# What does this target want from a binder? DUF2845 domain-containing protein

The target is the DUF2845 domain-containing protein from Alteromonadaceae.

Target sequence: MRFFGFLLFFISISALATDTTRVRNVKCKGGWVTEGTSKLEVISYCGQPKFSDITSGANMVKNEDLLFVIKRKDYIISFSGGKVTHIGMIK

Starting binder sequence: DKHFIIKLKLEIKYVKNMEPSKEEAKEVEKMLIEQIKMLTYLYKKTKNPEKKEEILEETIIKIILLITFYELYLQ

Every structure and every outcome below is a computational prediction; none of it has been measured in an assay.

## 1. Met31Lys/Lys51Phe

Q: The starting binder is the current lead. Two swaps are made in it. Met31, on helix 2, sits lightly against the target's Ile54. Lys51, on helix 3, lies along the target's Thr18. What happens when the first becomes lysine and the second phenylalanine?

A: The design ranks worse than the current lead, which stays in place. The model finds no pose it trusts, so there are no new contacts to read. One plausible reason is that phenylalanine gives up lysine's charge and hydrogen-bonding ability beside a polar threonine. The two swaps are not separated, so neither can be blamed alone.

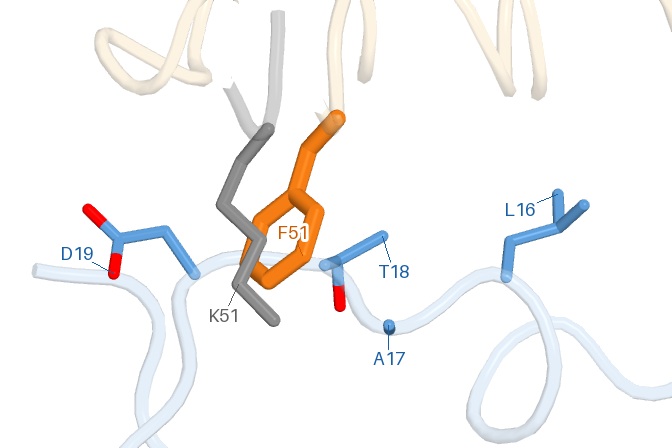
Lys51Phe in close-up, with the old side chain gray, the new one orange, and the target's Leu16, Ala17, Thr18 and Asp19 blue. These views use one predicted model apiece and draw its polar contacts as dashes; some don't hold up in repeat predictions, and the text doesn't count them.

## 2. Met31Leu/Leu39Ile/Thr46His

Q: Back to the same lead, now with three swaps. Met31 again has its light touch on the target's Ile54. Leu39, also on helix 2, packs against the target's Ile13. Thr46, in the loop after that helix, comes near the target's Asp19. Do leucine, isoleucine and histidine serve better?

A: By the model, this design is less likely to bind, and the lead is unchanged. Again the predicted pose is too uncertain to interpret. Two of the swaps merely trade one nonpolar side chain for another, and the contacts don't show which of the three matters.

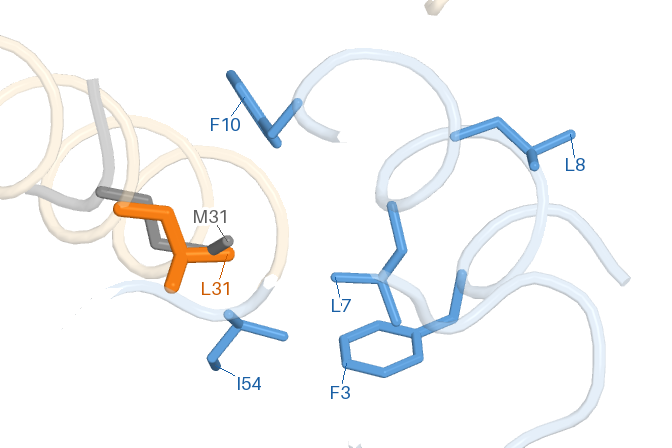
Met31Leu in close-up, with the target's Phe3, Leu7, Leu8, Phe10 and Ile54.

## 3. Leu32Tyr/Lys51Leu

Q: Leu32, on helix 2, has no steady contact with the target. Lys51 still lies along the target's Thr18. What if they become tyrosine and leucine?

A: Predicted binding is much weaker, and the lead holds its place. No reliable arrangement of the two chains emerges. Leucine, like phenylalanine before it, is nonpolar and uncharged, which may suit the polar surroundings of position 51 poorly. Tyr32 arrives in the same design, however, and could share the cost.

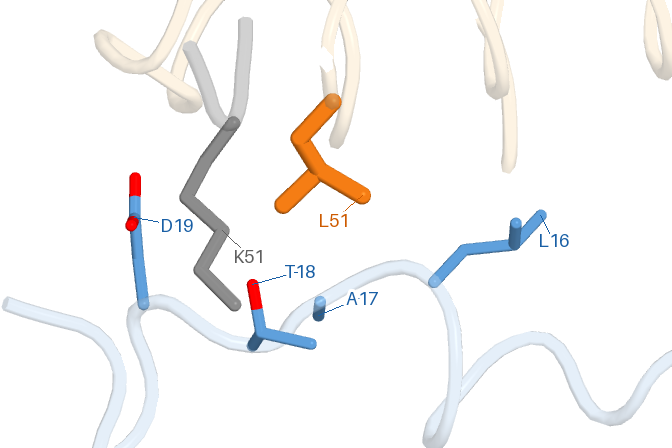
Lys51Leu in close-up, with the target's Leu16, Ala17, Thr18 and Asp19.

## 4. Leu42Glu/Asn48Ala

Q: Leu42, on helix 2, packs against the target's Leu67. Asn48, in the following loop, only grazes the target's Asp19. Can position 42 take a charged glutamate while position 48 shrinks to alanine?

A: The design scores far below the current lead, which is kept. The model cannot place it with confidence. A likely reason is that glutamate brings a negative charge to a spot where leucine was meeting another leucine. The loop swap came along too, so the inference is reasonable but not isolated.

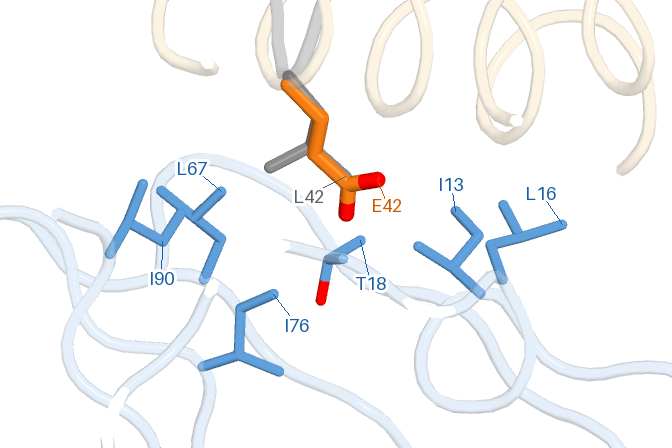
Leu42Glu, laid onto the earlier design's pose, with the target's Ile13, Leu16, Thr18, Leu67, Ile76 and Ile90.

## 5. Met18Leu/Glu27Phe

Q: Met18, on helix 1, packs against the target's Phe6. Glu27, on helix 2, packs against the target's Phe3. What do leucine and phenylalanine do in their places?

A: The two designs are nearly level in the ranking, so the lead remains. Leu18 keeps the contact with Phe6, as one nonpolar side chain replacing another might. Phe27 loses its steady hold on the target, while the binder's Met31 gains a contact with the target's Phe10. Those changes may roughly offset each other.

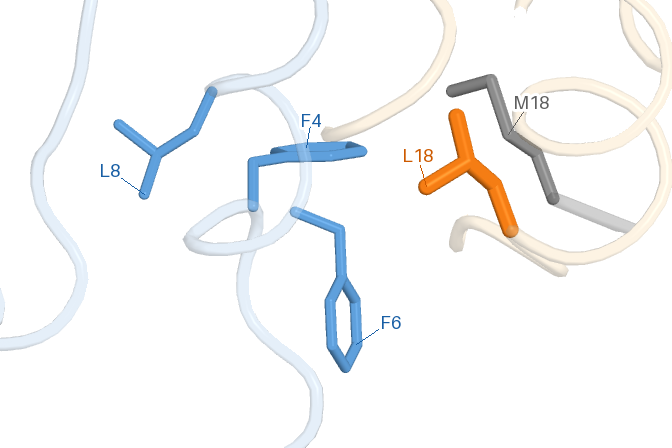
Met18Leu in close-up, with the target's Phe4, Phe6 and Leu8.

## 6. Glu11Gln/Glu54Gln

Q: Glu11, on helix 1, packs against the target's Phe9. Glu54, on helix 3, lies loosely near the target's Leu16 and Ala17. Each becomes glutamine, similar in size but without the charge. Does that matter?

A: Hardly, by the model: this design scores about even with the current lead, which stays. Gln11 now has only a light touch on the target's Phe10, and Gln54 a light touch on Leu16. Elsewhere, the binder's Glu27 lets go of the target's Phe3. Removing these two negative charges seems to bring neither clear gain nor clear harm.

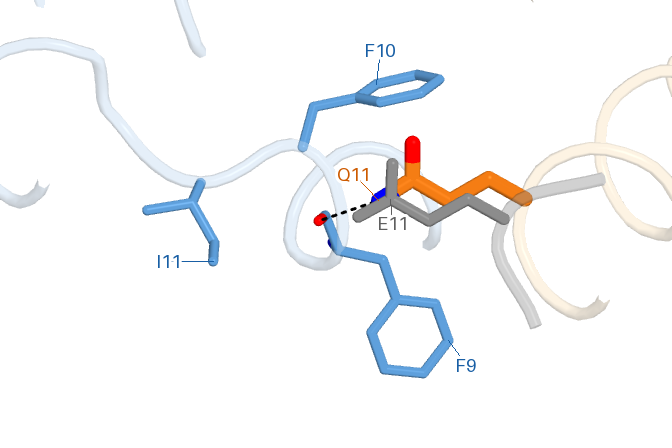
Glu11Gln in close-up, with the target's Phe9, Phe10 and Ile11.

## 7. Glu34Ile/Lys51Glu

Q: Glu34, on helix 2, packs against the target's Phe51, and its side chain hydrogen-bonds to the backbone of the target's Ser52. Lys51 packs on Thr18. What follows if Glu34 turns nonpolar and Lys51 turns negative?

A: The pair is predicted to diminish binding greatly, so the lead is retained. The model offers no dependable pose. Glutamate at 51 would put a negative charge close to the target's Asp19, a probable source of repulsion. Isoleucine at 34 also cannot make the old side-chain hydrogen bond, so the damage may have more than one source.

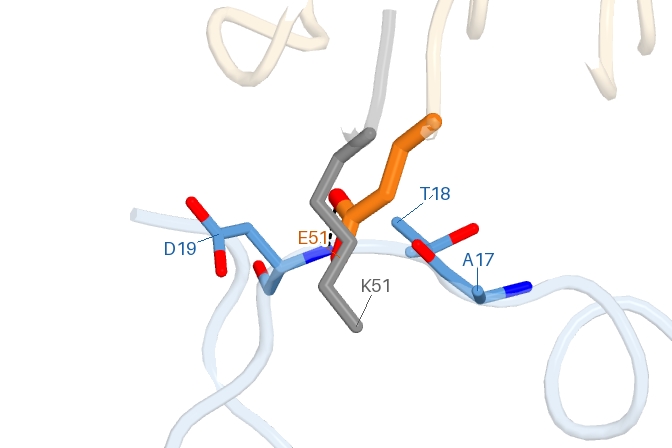
Lys51Glu in close-up, with the target's Ala17, Thr18 and Asp19.

## 8. Val28Phe/Glu58Asn/Leu65Asn

Q: Val28, on helix 2, lightly touches the target's Phe6. Glu58, on helix 3, packs against the target's Leu16. Leu65, farther along that helix, has no steady target contact. What do phenylalanine and two asparagines change?

A: The ranking barely moves, and the lead is not replaced. Phe28 packs more firmly on Phe6, plausibly because it is larger and aromatic. Asn58 shifts to the target's Ile13, and Asn65 still finds no steady partner. The binder's Glu27 loses its contact with Phe3, so the better packing at 28 comes with a loss nearby.

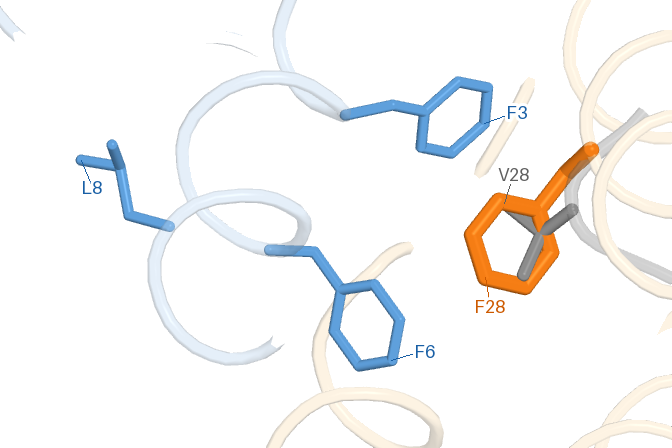
Val28Phe in close-up, with the target's Phe3, Phe6 and Leu8.

## 9. Met31Trp/Lys51Met/Lys62Met

Q: Met31 has its slight contact with the target's Ile54, and Lys51 its packing on Thr18. Lys62, on helix 3, brushes the target's Phe9 and Ile11. Does a tryptophan with two methionines improve on them?

A: No: the design ranks worse, and the lead stands. Its pose is not predicted with confidence. Both lysine swaps remove a positive charge, which may cost something on a partly polar surface, but the contribution of each of the three cannot be told apart.

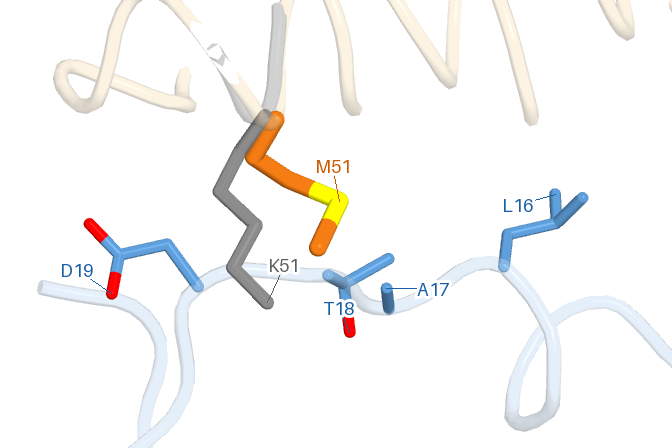
Lys51Met, laid onto the earlier design's pose, with the target's Leu16, Ala17, Thr18 and Asp19.

## 10. Met31Lys/Lys37Met/Leu42Ile

Q: All three positions are on helix 2. Met31 sits lightly by the target's Ile54, Lys37 packs against Phe51, and Leu42 packs against Leu67. What do lysine, methionine and isoleucine do here?

A: This design is more likely to bind, by the model, and becomes the current lead. Met37 still packs on the target's Phe51, and Ile42 still packs on Leu67. Lys31 now lies lightly near Leu7, and the binder's Lys45 adds packing on Asp74. A nonpolar methionine may suit the aromatic Phe51 better than a charged lysine, though the gain belongs to the three swaps together.

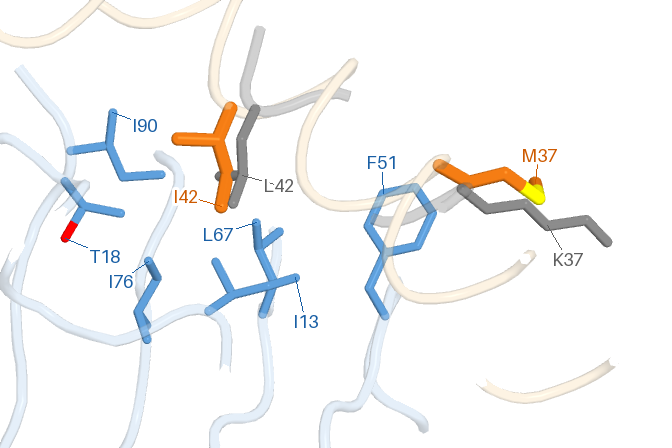
Leu42Ile and Lys37Met in close-up, with the target's Ile13, Thr18, Phe51, Leu67, Ile76 and Ile90.

## 11. Glu11Phe/Lys51Met/Glu54Leu

Q: In the new lead, Glu11 packs against the target's Ile11 and Lys51 against Asp19, while Glu54 stays loosely near Leu16 and Ala17. Would more nonpolar surface at all three help?

A: Predicted binding is weaker, and the lead is kept. Phe11 does pack on the target's Phe10, and Met51 rests on both Thr18 and Asp19, but Leu54 has no steady contact. Methionine touches Asp19 without offering it an opposite charge, a possible reason why more contact at 51 does not pay.

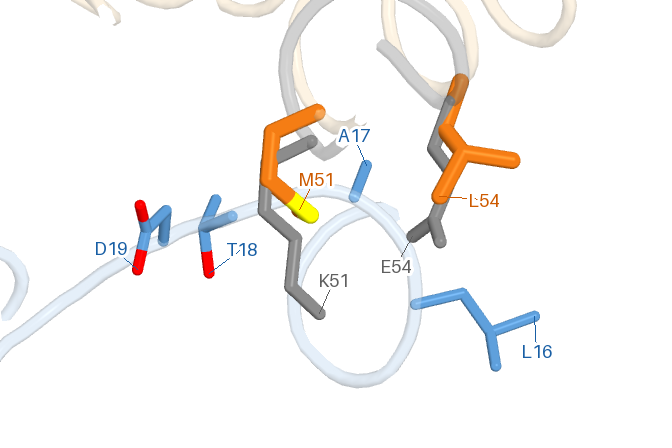
Lys51Met and Glu54Leu in close-up, with the target's Leu16, Ala17, Thr18 and Asp19.

## 12. Lys31Met/Met38Ile

Q: Lys31 lies lightly near the target's Leu7. Met38, also on helix 2, packs against three target residues: Ile13, Phe51 and Leu67. What if 31 returns to methionine and 38 becomes isoleucine?

A: The design ranks far worse, leaving the lead as it was. Ile38 keeps only Phe51, and Met31 has no steady contact. The binder's Glu34 and Gln35 also lose their hydrogen bonds to the target's Ser52 backbone and Asp53. The shorter isoleucine may not reach all that methionine did, although the swap at 31 is not ruled out as a contributor.

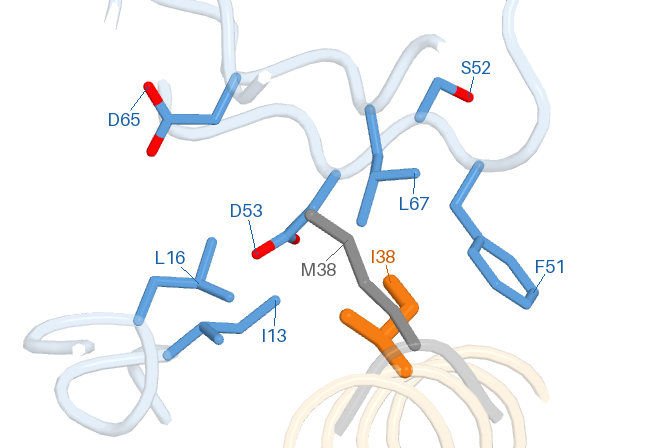
Met38Ile in close-up, with the target's Ile13, Leu16, Phe51, Ser52, Asp53, Asp65 and Leu67.

## 13. Glu11Ile/Met18Phe/Leu32Asp

Q: On helix 1, Glu11 packs against the target's Ile11 and Met18 lightly touches Phe4. On helix 2, Leu32 has no steady target contact. How do isoleucine, phenylalanine and aspartate compare?

A: They score below the current lead, which is unchanged. Phe18 gains packing on the target's Phe6, but Ile11 loses its steady contact, and Asp32 makes none. The new aromatic contact evidently does not make up for the rest, and the contacts don't say which swap costs most.

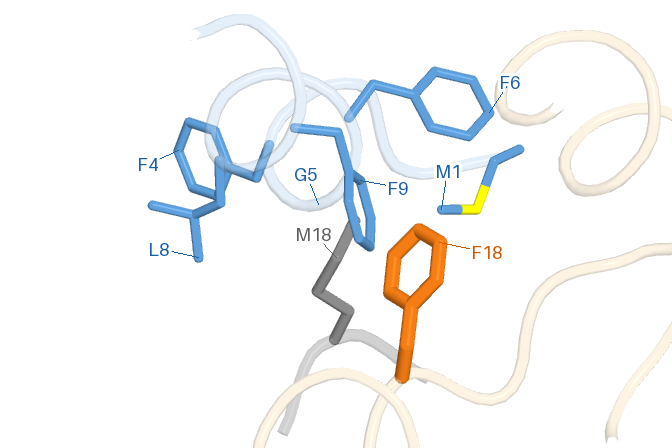
Met18Phe in close-up, with the target's Met1, Phe4, Gly5, Phe6, Leu8 and Phe9.

## 14. Asp1Ser/Lys7Arg

Q: Asp1, in the loop at the start of the binder, has no steady contact with the target. Lys7, on helix 1, lightly touches the target's Ile11. Can serine and arginine here make any difference?

A: They are predicted to boost binding, and this design becomes the current lead. Yet Ser1 still has no steady contact, and Arg7 has the same light touch on Ile11. The contacts don't explain the gain.

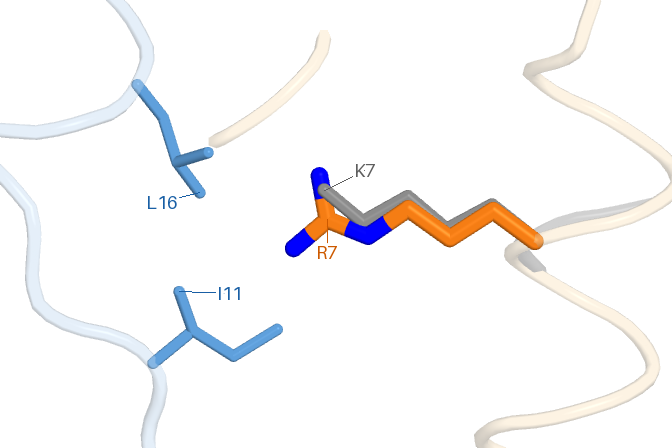
Lys7Arg in close-up, with the target's Ile11 and Leu16.

## 15. Glu54Lys/Glu58Lys

Q: Both positions face the target from helix 3. Glu54 packs against Ala17, and Glu58 against Leu16. What happens when both negative charges become positive?

A: Predicted binding is much stronger, and this design takes over as the current lead. Lys58 forms a salt bridge with the target's Asp19 and hydrogen-bonds to the backbone of Ser14 and Ala15; Lys54 only lightly touches Asp19. The whole pose shifts. The binder's Gln35 gains a hydrogen bond to the backbone of Ile11, Ile42 reaches Leu16, and Lys47 pairs backbone to backbone with Lys91. In exchange, Glu34 loses its bonds to Ser52, and Met37 its packing on Phe51. Opposite charge at Asp19 is the likeliest reason, but the shift and the paired swaps keep the credit shared.

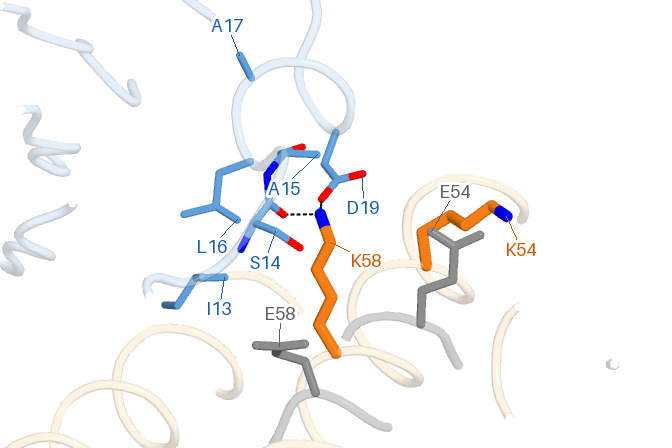
Glu58Lys and Glu54Lys in close-up, with the target's Ile13, Ser14, Ala15, Leu16, Ala17 and Asp19.

## 16. Leu39Ala/Leu65Arg

Q: Leu39, on helix 2, packs against the target's Ile13, and Leu65, on helix 3, has no steady target contact. What do a smaller side chain at 39 and a charged one at 65 bring?

A: By the model, the design is much less likely to bind, so the lead stays. Ala39 only skims Ile13, and Arg65 only skims Phe10 and Ile11. Met37 regains Phe51 and Lys58 adds Leu16, but Gln35 loses its bond to the Ile11 backbone, and Lys47 and Asn48 lose contacts with Lys91. Alanine is probably too small to fill leucine's place, though Arg65 may also contribute.

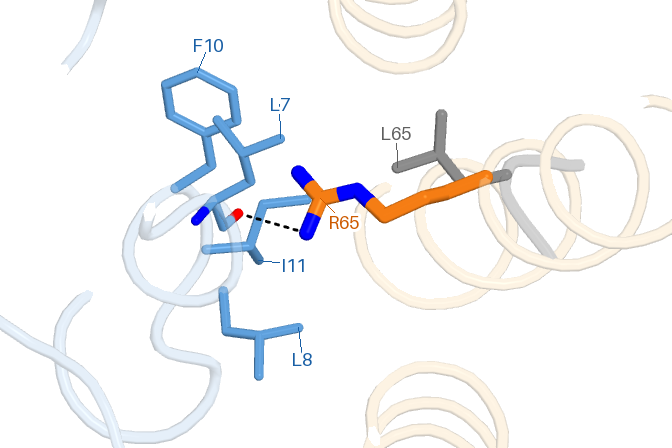
Leu65Arg, with the old binder laid onto the new pose, and the target's Leu7, Leu8, Phe10 and Ile11.

## 17. Arg7Glu/Lys45Ser/Lys58Arg

Q: Arg7 lightly touches the target's Ser14. Lys45, near the end of helix 2, packs against Asp74. Lys58 holds Asp19 and the backbone of Ser14 and Ala15. Do glutamate, serine and arginine do these jobs as well?

A: The design ranks worse, and the lead is kept. Arg58 retains the salt bridge with Asp19 and the bond to Ala15's backbone, but not the one to Ser14's. Ser45 hydrogen-bonds to Asp74, while Glu7 has no steady contact. The binder's Lys51 loses its bonds to Thr20's backbone and to Thr21, and Ile42 loses Ile76. Serine brings no positive charge to Asp74, which may be part of the cost.

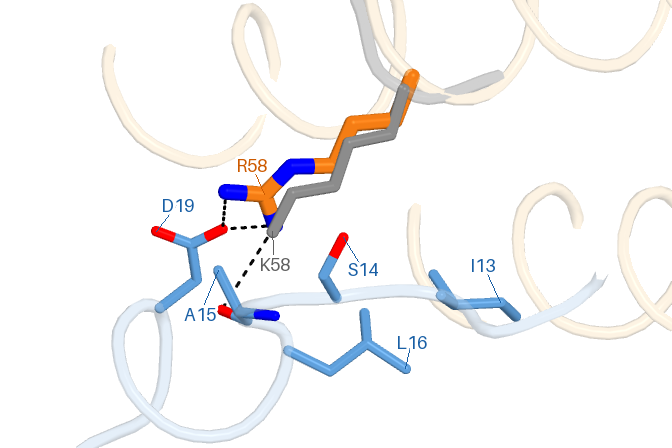
Lys58Arg in close-up, with the target's Ile13, Ser14, Ala15, Leu16 and Asp19.

## 18. Arg7Lys/Met37Ile/Lys58Glu

Q: Arg7 has its light touch on the target's Ser14, Met37 lies lightly by Phe51, and Lys58 holds Asp19 along with the backbone of Ser14 and Ala15. What if these become lysine, isoleucine and glutamate?

A: Predicted binding drops sharply, and the lead is not replaced. Ile37 packs on Phe51, but Glu58 and Lys7 have no steady contact. Lys51 trades its bond to Thr20's backbone for one to Asp19's, and Ile55 loses Asp19. Glutamate at 58 probably repels Asp19, where lysine attracted it, though three swaps share the result.

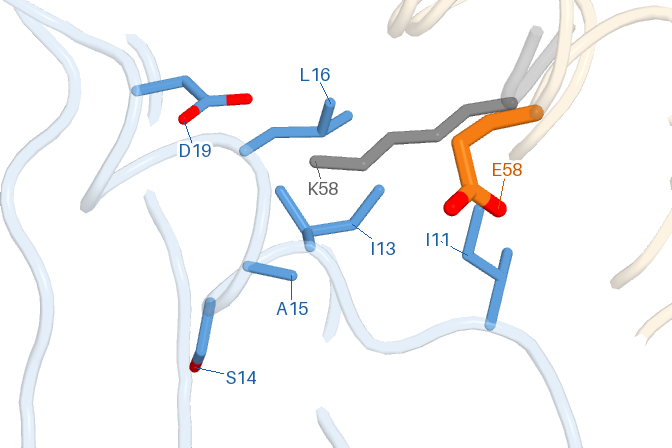
Lys58Glu in close-up, with the target's Ile11, Ile13, Ser14, Ala15, Leu16 and Asp19.

## What this target wants

The overall best is the Glu54Lys/Glu58Lys design, which also carries Asp1Ser, Lys7Arg, Met31Lys, Lys37Met and Leu42Ile. It ranks far better than the starting binder, by the model.

Final binder sequence: SKHFIIRLKLEIKYVKNMEPSKEEAKEVEKKLIEQIMMLTYIYKKTKNPEKKEKILEKTIIKIILLITFYELYLQ

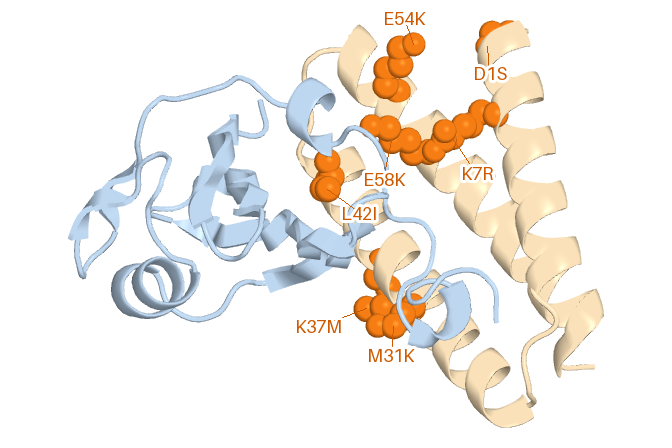
The whole final complex, with the target pale blue, the binder pale orange, and the side chains that differ from the start shown as orange spheres.

Q: Which binder positions carry the predicted interface, and what does each need?

A: The predictions favor a nonpolar core on helix 2. Position 42 wants a nonpolar side chain, and isoleucine there meets the target's Leu16, Leu67, Ile76 and Ile90. Met38 and Leu39 pack around Ile13, and the designs that replace either one all fare worse, always with other swaps present. Tyr41, never changed, packs on Phe51 and hydrogen-bonds to Asp74.

Around that core, positive charge matters. Lysine at 58 is the best choice seen for Asp19, with arginine keeping the salt bridge in a weaker design. Lysine at 51 bonds to Thr20's backbone and to Thr21; phenylalanine, leucine, methionine and glutamate there all appear in weaker designs. Lys45 suits Asp74. Gln35, also never changed, hydrogen-bonds to Asp53 and to Ile11's backbone.

Q: What should be avoided?

A: The predictions disfavor negative charge at 51 and 58, near Asp19, and probably at 42, within the nonpolar core. Extra nonpolar bulk is no sure gain either: phenylalanine at 11, 18 or 28 finds an aromatic partner on the target, yet none of those designs ranks better. Since every design combines swaps, these lessons are best held as strong hints, not as isolated effects.